Nanobody against an Asp23/Gls24 family envelope stress response protein: substitutions at the interface

Ile80 is the residue to find first on this target. It is a greasy side chain on a helix, and three residues of the starting binder meet there: Phe52, Val104 and Leu107. Around it the site changes character. Ser81 and Ala84 continue the helix, a loop of Gly77, Thr78 and Asn79 offers polar groups and exposed backbone, and a strand running from Arg105 to Val110 brings charged side chains and backbone for pairing. The target is an Asp23/Gls24 family envelope stress response protein, and the sequence shown may be one domain of it. The binder is a nanobody. Its second loop (CDR2) lies along the strand and reaches the helix, while its third (CDR3) covers the Gly77 to Ile80 stretch.

Everything here is computed, not measured: the structures are models, and a structure prediction model's rating of the interface, not a laboratory assay, decides whether a mutant counts as better or worse. Whether any of these designs really binds is unknown.

Residues are numbered sequentially along each chain as shown, not by an antibody scheme.

Target sequence: MSAKVTNQYGNIEIDNQVIAQVVYRAAMESYGLVGLAYKSKGIVELLKGENATKGVRVEEVEEDAIAIELYVIIQYGTNISTVANNIIDRVKYVVEKMTGVRVTRIDINVQGIRVK
Starting binder sequence: QVQLVESGGGLVQAGGSLRLSCAASGRTSSIHVTGWFRQAPGKEREIVGAIFSSGHITYYADSVRGRVTISRDYAQNTVYLQMNSLKPEDTAVYYCAAITSDDVRDLDDEGMYDYWGQGTQVTVSS

Predicted starting complex, target first:
């Protein structure tokens, strides 16, 4: 699936997997984020490498607009709202700047808080 | 001061669905997190999940993850707990609770929650 951006030069189609990579990289710059998570068979595990985008869901809302869901593990001892809102702000900024696709909504699904 | 009232409890068959409501009144603008807890007979009360006031940040306990959804209706100051694929072990009194501190570092600690509802009974028959 892909998002489309139309400008004075034509149409640009951007694969949702590319958008997910941008989202992952942007999110990991945020203080207090341990990593993205994926739940498989009832077990939540941190995602690394090429599997990291499994913690990102991109949904096309309109031709040039997307919604994003992030599945995260937050560092224990941090303010959850601050960490999550920083992720939202950073991801929205980076995705829109790099791709030109509008981000209408970002939801943060906390999968766990690293206690250890 | 905040008041919370749960509703929507009742008897449901295993595999069924039920939606609980938590209506908030009073100084509702002070609420930063609304959480759902449950207490089964003979067990300690445990978190089910939580939603932040923005509606963009959620948490779910492992025991219910994938089977419940928490959402809110800003116009009615109401938070919902949608429960699907109900099992007999989901039988409990369900409580909603609110955190009014803006420095939230833990969601499953009952001590973080300043206000509590009176609870609503959910019974799942086999």
């Amino acid at each position: 699936m892909s998002a489309k951006v139309t400008n004075q030069y034509g149409n640009i189609e951007i694969d949702n997997q590319v958008i997910a990579q941008v989202v992952y990289r942007a999110a990991m710059e945020s203080y207090g984020l341990v990593g993205l998570a994926y739940k498989s068979k009832g077990i939540v595990e941190l995602l690394k490498g090429e599997n990291a985008t499994k913690g990102v869901r991109v949904e096309e809302v309109e031709e040039d607009a997307i919604a994003i869901e992030l599945y995260v593990i937050i560092q224990y001892g941090t303010n959850i709202s601050t960490v999550a809102n920083n992720i939202i702000d950073r991801v929205k900024y980076v995705v829109e700047k790099m791709t030109g696709v509008r981000v209408t909504r970002i939801d943060i699904n906390v999968q766990g808080i690293r206690v250890k | 001061q905040v008041q919370l009232v749960e509703s929507g409890g009742g008897l449901v068959q295993a595999g069924g669905s039920l939606r609980l409501s938590c209506a908030a009144s009073g100084r509702t603008s002070s609420i930063h997190v609304t959480g759902w807890f449950r207490q089964a007979p003979g067990k300690e009360r445990e978190i089910v999940g939580a939603i932040f006031s923005s509606g963009h940040i959620t948490y779910y306990a492992d025991s219910v993850r994938g089977r419940v959804t928490i959402s809110r209706d800003y116009a009615q100051n109401t938070v919902y707990l949608q429960m699907n694929s109900l099992k007999p072990e989901d039988t409990a009194v369900y409580y909603c609770a609110a955190i009014t501190s803006d420095d939230v570092r833990d969601l499953d600690d009952e001590g973080m929650y300043d206000y509590w509802g009176q609870g609503t009974q959910v019974t799942v028959s086999s």

The starting binder is the first running best. Each mutant is built on the running best of its moment and replaces it only if predicted to be better.

1. With His56→Gln + Val104→Leu installed, the binder is predicted to prove far inferior to the running best, which stays unchanged. In CDR2, the binder's His56 hydrogen-bonds to the target's Arg105 and Asp107, rests against Arg105, and pairs through its backbone with Ile108. In CDR3, the binder's Val104 pairs backbone to backbone with the target's Ile80. In the mutant, neither new residue can be placed with confidence. Gln is polar but lacks the His ring, so a poorer fit beside Arg105 is one possible reason. The two substitutions arrive together, and the loss cannot be assigned to either.

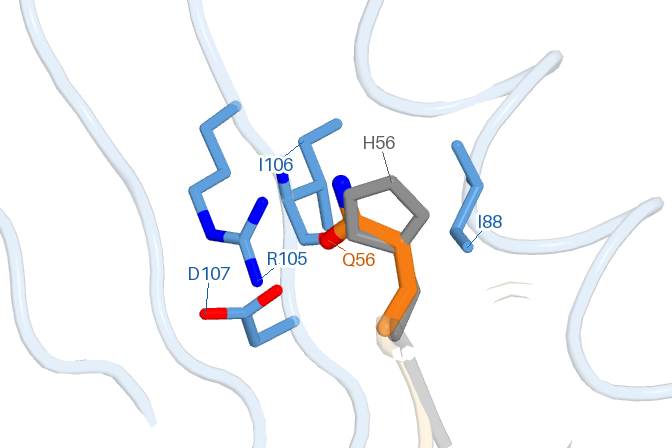
Close-up of His56→Gln, laid onto the earlier design's pose, near the target's Ile88, Arg105, Ile106 and Asp107; the old side chain is gray, the new one orange and the target's residues blue. Throughout, dashed lines are the polar contacts of just the one model drawn; the text follows the consensus of the predictions, so the two can differ.

2. Think of His56→Met + Asp103→Ser as a large predicted downgrade to binding; the running best is kept. Besides the His56 contacts just described, this mutant alters the binder's Asp103, a CDR3 residue that hydrogen-bonds to the target's Asn79. The model gives no trustworthy position for Met56 or Ser103. Met cannot hydrogen-bond as His does, which probably suits the charged Arg105 and Asp107 poorly. Ser is still polar, but shorter than Asp and uncharged. How much each change costs remains open.

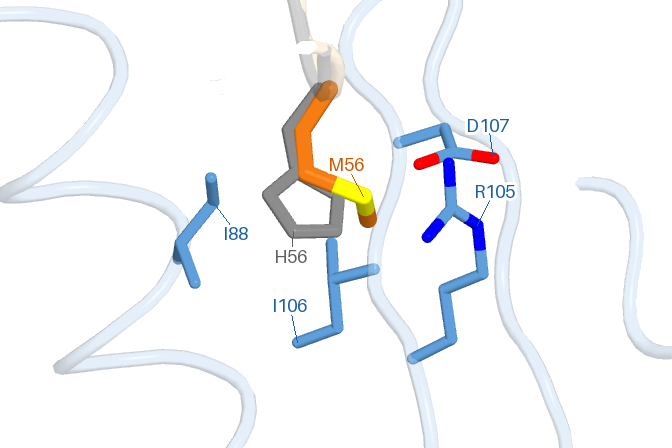
Close-up of His56→Met, laid onto the earlier design's pose, near the target's Ile88, Arg105, Ile106 and Asp107.

3. Swapping in Thr58→Arg is predicted to leave the binder a stronger binder of the target, and the mutant becomes the running best. Thr58 sits in CDR2 against the target's strand, pairing through its backbone with Ile108 and Val110 and hydrogen-bonding to Asn109. Arg58 keeps both backbone pairings, gives up the Asn109 bond and forms a salt bridge with the target's Asp107. The likely reason is charge: a positive side chain now faces a negative one, with the backbone pairing undisturbed.

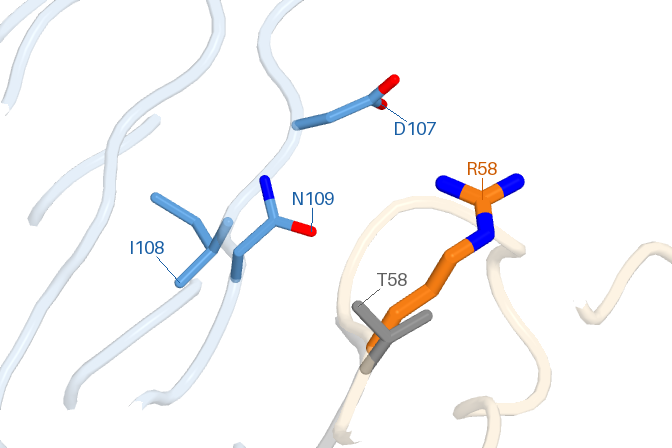
Close-up of Thr58→Arg near the target's Asp107, Ile108 and Asn109.

4. Consequence of Arg58→Gly + Asp102→Phe: strongly weakened binding, by prediction, so Arg58 and Asp102 stay. The binder's Arg58 holds the salt bridge to the target's Asp107 and the backbone pairing with Ile108 and Val110; Gly58 holds no lasting contact at all. In CDR3, the backbone of Asp102 hydrogen-bonds to the target's Asn79. Phe102 instead bonds through its backbone to Asn86 and lies against Asp89, Arg90 and Tyr93, because the whole binder is modelled in a different pose. Gly has no side chain to offer Asp107, which may contribute, but the shared change of pose hides the separate effects.

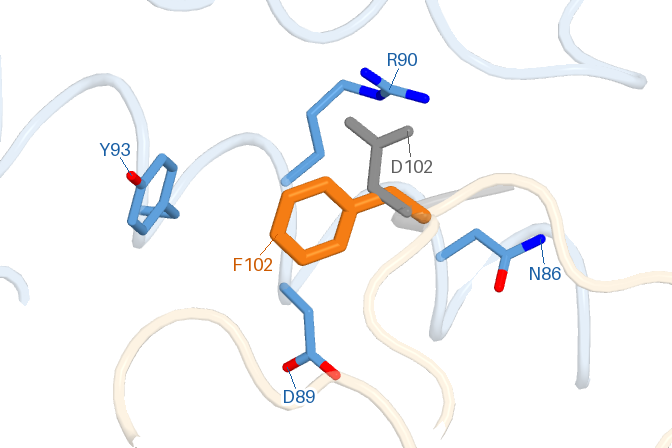
Close-up of Asp102→Phe, with the old binder laid onto the new pose, near the target's Asn86, Asp89, Arg90 and Tyr93.

5. Ile57→Met yields a binder that, compared to the running best, is predicted to grip the target far less firmly, and it is not carried forward. Ile57 is the CDR2 residue that turns toward the helix, where it nestles against the target's Ala84 and also touches Ile108 on the strand. Met57 has no reliably modelled position. Both side chains are hydrophobic, so greasiness alone does not account for the result. Met is longer and more flexible, and may fit this small space less well.

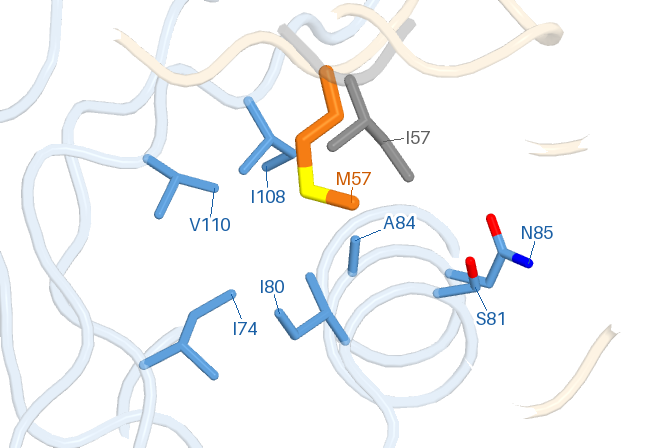
Close-up of Ile57→Met near the target's Ile74, Ile80, Ser81, Ala84, Asn85, Ile108 and Val110.

6. With Asp106→Glu installed, the binder is predicted to prove a superior one, and this mutant is the new running best. Asp106 lies in CDR3 and makes only glancing contact with the target's Ile80 and Ile113. Glu106 carries the same charge on a side chain one carbon longer, and its contact is still glancing, now extending to Tyr76. Elsewhere, the binder's Ile57 gains contact with the target's Ser81. The extra length may help a little at the edge, but contacts this light do not really explain the improvement.

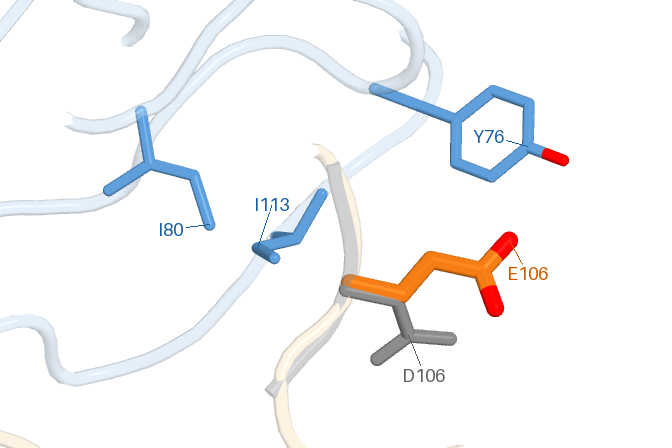
Close-up of Asp106→Glu near the target's Tyr76, Ile80 and Ile113.

7. Think of Tyr59→Asn + Arg105→Ala as a predicted downgrade to binding, and a large one; both original residues remain. Tyr59, in CDR2, lies against the target's Val110. The binder's Arg105, in CDR3, hydrogen-bonds through its side chain to the backbone of the target's Gly77 and covers Gly77 and Thr78. In the mutant the binder shifts to another pose: Asn59 only brushes the target's Asn51, while Ala105 sits on Ile43 and pairs through its backbone with Val44 and Leu46. Both substitutions remove large side chains, which may loosen the original arrangement, but the pair cannot be untangled.

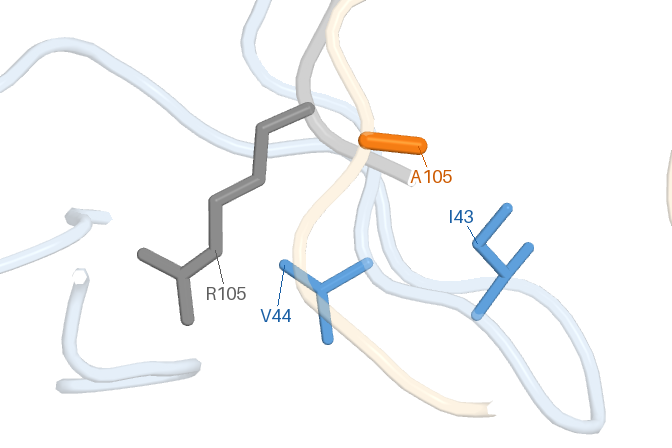
Close-up of Arg105→Ala, with the old binder laid onto the new pose, near the target's Ile43 and Val44.

8. Swapping in Phe52→Met + Asp102→Asn is predicted to leave the binder a much weaker binder of the target, and the running best stands. Phe52 is the CDR2 aromatic lying on the target's Ile80 and Ser81, and Met52 covers the same two residues. Asp102 bonds to the target's Asn79 through its backbone, and Asn102 does the same. The one listed loss is indirect: the binder's Ile57 no longer touches Ser81. Met lacks the flat ring of Phe, which could matter on this helix, yet the contacts do not explain so large a drop or say which substitution causes it.

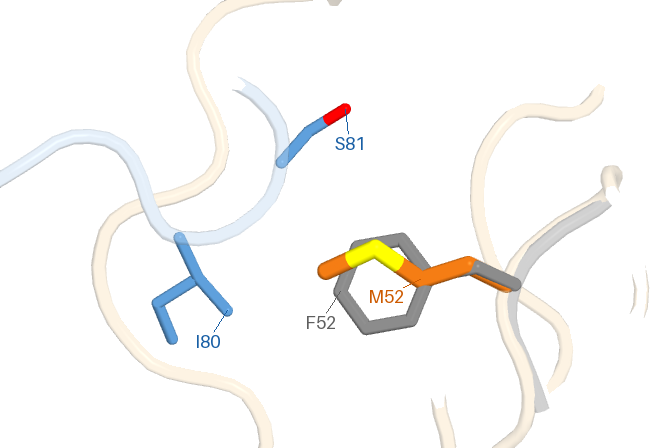
Close-up of Phe52→Met near the target's Ile80 and Ser81.

9. Consequence of Ile57→Phe: greatly weakened binding, as predicted, and Ile57 is retained. In the running best this CDR2 residue rests on the target's Ser81 and Ala84. Phe57 is hydrophobic too, but the model cannot settle it in a confident position. Its aromatic ring is bulkier than the Ile side chain, so crowding against the helix is a reasonable inference. As with Met, staying hydrophobic is not enough here.

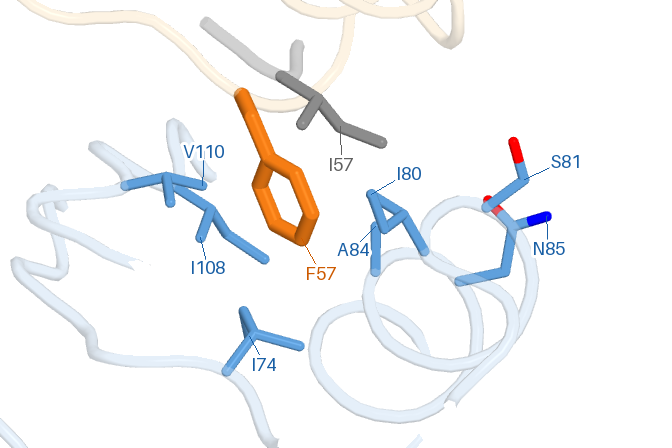
Close-up of Ile57→Phe near the target's Ile74, Ile80, Ser81, Ala84, Asn85, Ile108 and Val110.

10. Asp103→Tyr yields a binder that, compared to the running best, is predicted to grip the target much less firmly, so the substitution is dropped. Asp103 is the CDR3 residue hydrogen-bonded to the target's Asn79, in the loop just before the helix. Tyr103 has no dependable modelled position, and that bond is no longer seen. Tyr can also hydrogen-bond, but it is far larger and carries no charge. A compact acidic side chain probably suits this spot better.

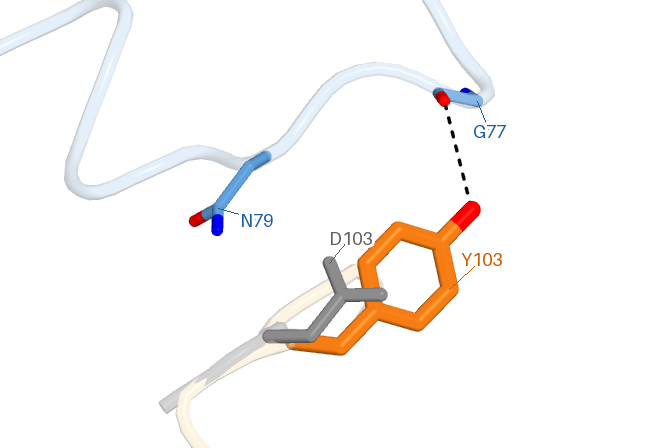
Close-up of Asp103→Tyr near the target's Gly77 and Asn79.

11. With Tyr59→His installed, the binder is predicted to prove an inferior binder, and Tyr59 stays in the running best. Tyr59 lies at the end of CDR2 with its ring against the target's Val110. His59 loses that packing but gains a side-chain hydrogen bond to the backbone of the same Val110. The new bond evidently does not compensate in the model. His has a smaller, more polar ring, which likely covers a hydrophobic Val less well.

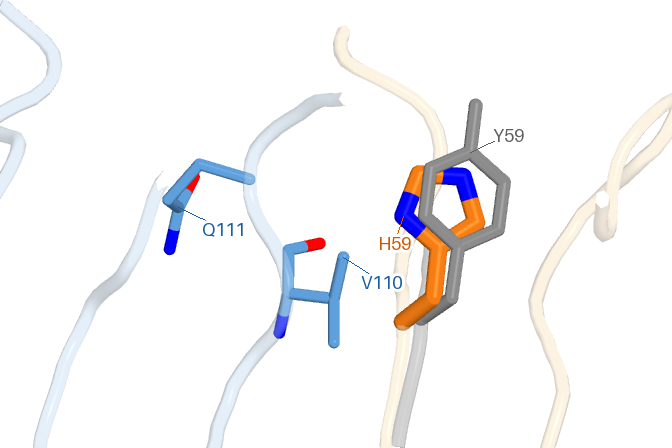
Close-up of Tyr59→His near the target's Val110 and Gln111.

12. Think of Leu107→Val as a downgrade to binding, again by prediction; the running best keeps Leu107. This CDR3 residue lies on the target's Ile80, and Val107 still does. What disappears is nearby: the binder's Phe52 and Ile57 both lose contact with the target's Ser81. Val is one carbon shorter than Leu, so it probably fills the space over Ile80 less completely, and the neighbouring CDR2 contacts may loosen as a result.

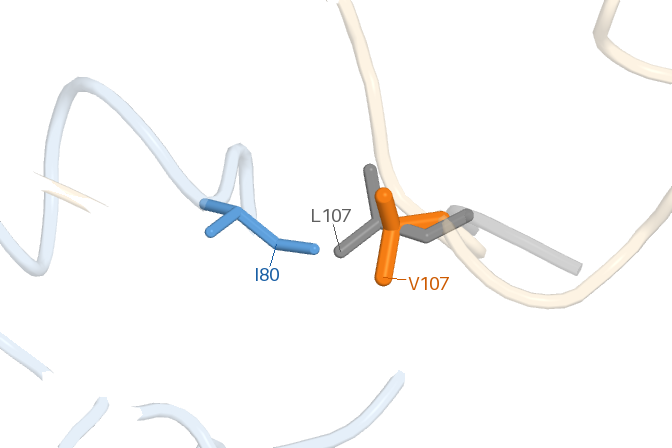
Close-up of Leu107→Val near the target's Ile80.

13. Swapping in Arg105→Ile is predicted to leave the binder a far weaker binder of the target, and it is not adopted. The binder's Arg105 bonds through its side chain to the backbone of the target's Gly77 and covers Gly77 and Thr78. Ile105 still touches Gly77 but loses the hydrogen bond and the contact with Thr78. The binder's Asp103 also loses its bond to Asn79. A purely hydrophobic side chain cannot hydrogen-bond to exposed backbone, which is the probable weakness.

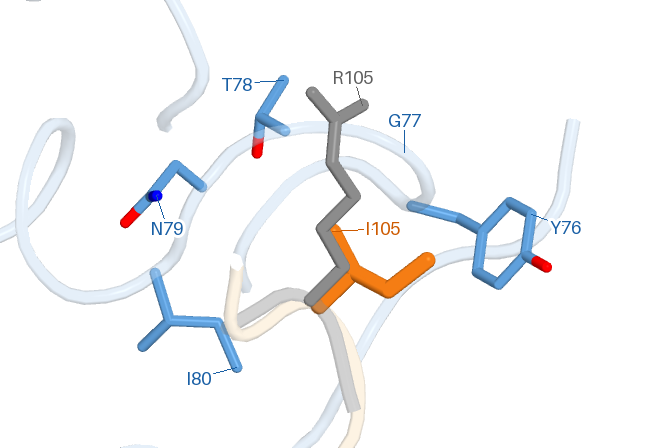
Close-up of Arg105→Ile near the target's Tyr76, Gly77, Thr78, Asn79 and Ile80.

14. Consequence of Arg58→Thr: much weakened binding, so the model predicts, and Arg58 remains. This restores the starting residue at position 58 within the current design. Thr58 keeps the backbone pairing with the target's Ile108 and Val110 and regains the hydrogen bond to Asn109, but the salt bridge to Asp107 is gone. The binder's Ile57 also loses Ser81. Thr carries no charge to answer Asp107, and that missing attraction is the likeliest reason.

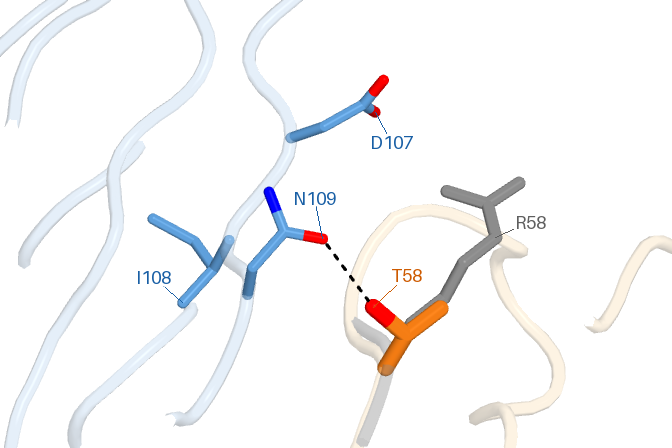
Close-up of Arg58→Thr near the target's Asp107, Ile108 and Asn109.

15. Asp108→Arg + Met112→Leu yields a binder that, compared to the running best, is predicted to grip the target more firmly, and both substitutions are carried forward. Both positions lie in CDR3, and neither original residue holds a steady contact with the target. Arg108 just reaches the target's Ile113; Leu112 still touches nothing consistently. The contacts therefore do not explain the gain. The first substitution reverses a charge and the second exchanges one hydrophobic side chain for another, but nothing separates their contributions.

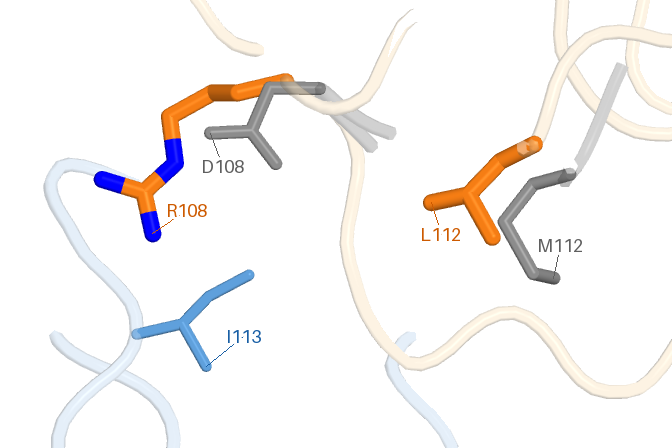
Close-up of Asp108→Arg + Met112→Leu near the target's Ile113.

16. With Phe52→Met + Arg105→Trp installed, the binder is predicted to prove a far inferior binder, and the running best is unchanged. The binder's Phe52 covers the target's Ile80 and Ser81, while its Arg105 holds the Gly77 backbone and lies over Gly77 and Thr78. Neither Met52 nor Trp105 is placed with confidence. Trp is bulky and uncharged, so it is probably a poor stand-in for Arg at this loop, though the accompanying loss of Phe52 leaves the cause shared.

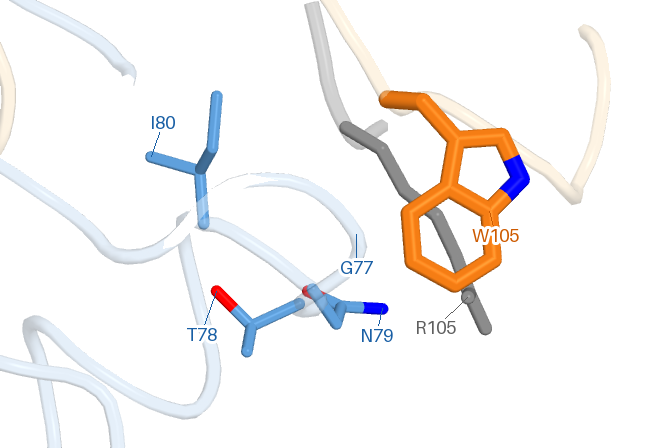
Close-up of Arg105→Trp, laid onto the earlier design's pose, near the target's Gly77, Thr78, Asn79 and Ile80.

17. Think of Arg105→Phe as a severe downgrade to binding, in prediction, so Arg105 is kept. Phe105 covers the target's Gly77 and Thr78 as Arg does, and even adds Asn79. What it lacks is the side-chain hydrogen bond to the backbone of Gly77. Since the packing survives and the outcome is still poor, the polar bond seems to be the part that matters, and an aromatic ring like that of Phe cannot replace it.

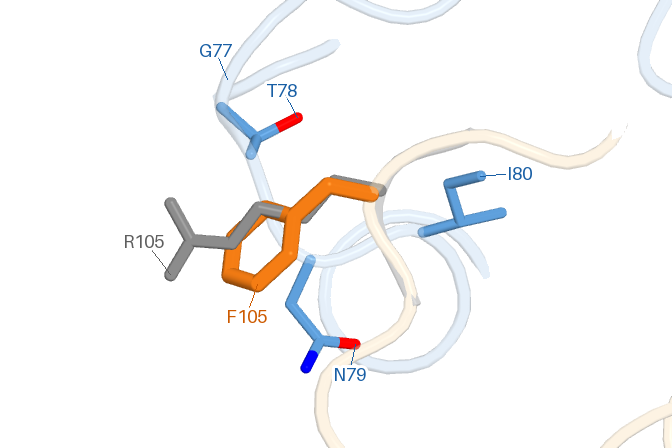
Close-up of Arg105→Phe near the target's Gly77, Thr78, Asn79 and Ile80.

The overall best is the design that first appears as mutant 15. It differs from the starting binder by Thr58→Arg, Asp106→Glu, Asp108→Arg and Met112→Leu, and is predicted to be far better than that start.

Final binder sequence: QVQLVESGGGLVQAGGSLRLSCAASGRTSSIHVTGWFRQAPGKEREIVGAIFSSGHIRYYADSVRGRVTISRDYAQNTVYLQMNSLKPEDTAVYYCAAITSDDVRELRDEGLYDYWGQGTQVTVSS

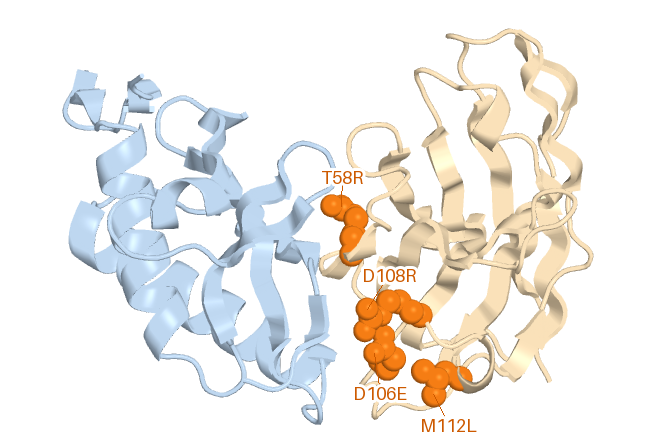
The whole final complex, with the target in pale blue, the binder in pale orange and the side chains that differ from the start as orange spheres.

What this target wants from a binder, as far as the predictions go, is a different chemistry on each side of Ile80. Along the strand, they favor Arg at position 58, where it meets the target's Asp107 while the backbone pairs with Ile108 and Val110; going back to Thr costs much of the predicted strength. Tyr59 is favored over His for covering Val110. At the helix, Ile57 is preferred to both Met and Phe, which suggests a space that rewards a compact, branched hydrophobic side chain. Leu107 is preferred to the shorter Val over Ile80.

At the polar loop, the predictions favor Arg105, which bonds to the backbone of Gly77. Ile and Phe each fail there on their own, so hydrophobic contact alone is a poor substitute. Asp103, bonded to Asn79, is clearly favored over Tyr.

Other lessons are softer. His56, Phe52, Asp102 and Val104 look worth keeping, but each was altered only alongside another residue. Glu106 is favored over Asp for reasons the contacts barely show, and Arg108 with Leu112 helps only as a pair whose shares are unknown. The things to avoid are removing the positive charge facing Asp107, trading Arg105 for a hydrophobic residue, and assuming that any greasy side chain will suit the helix.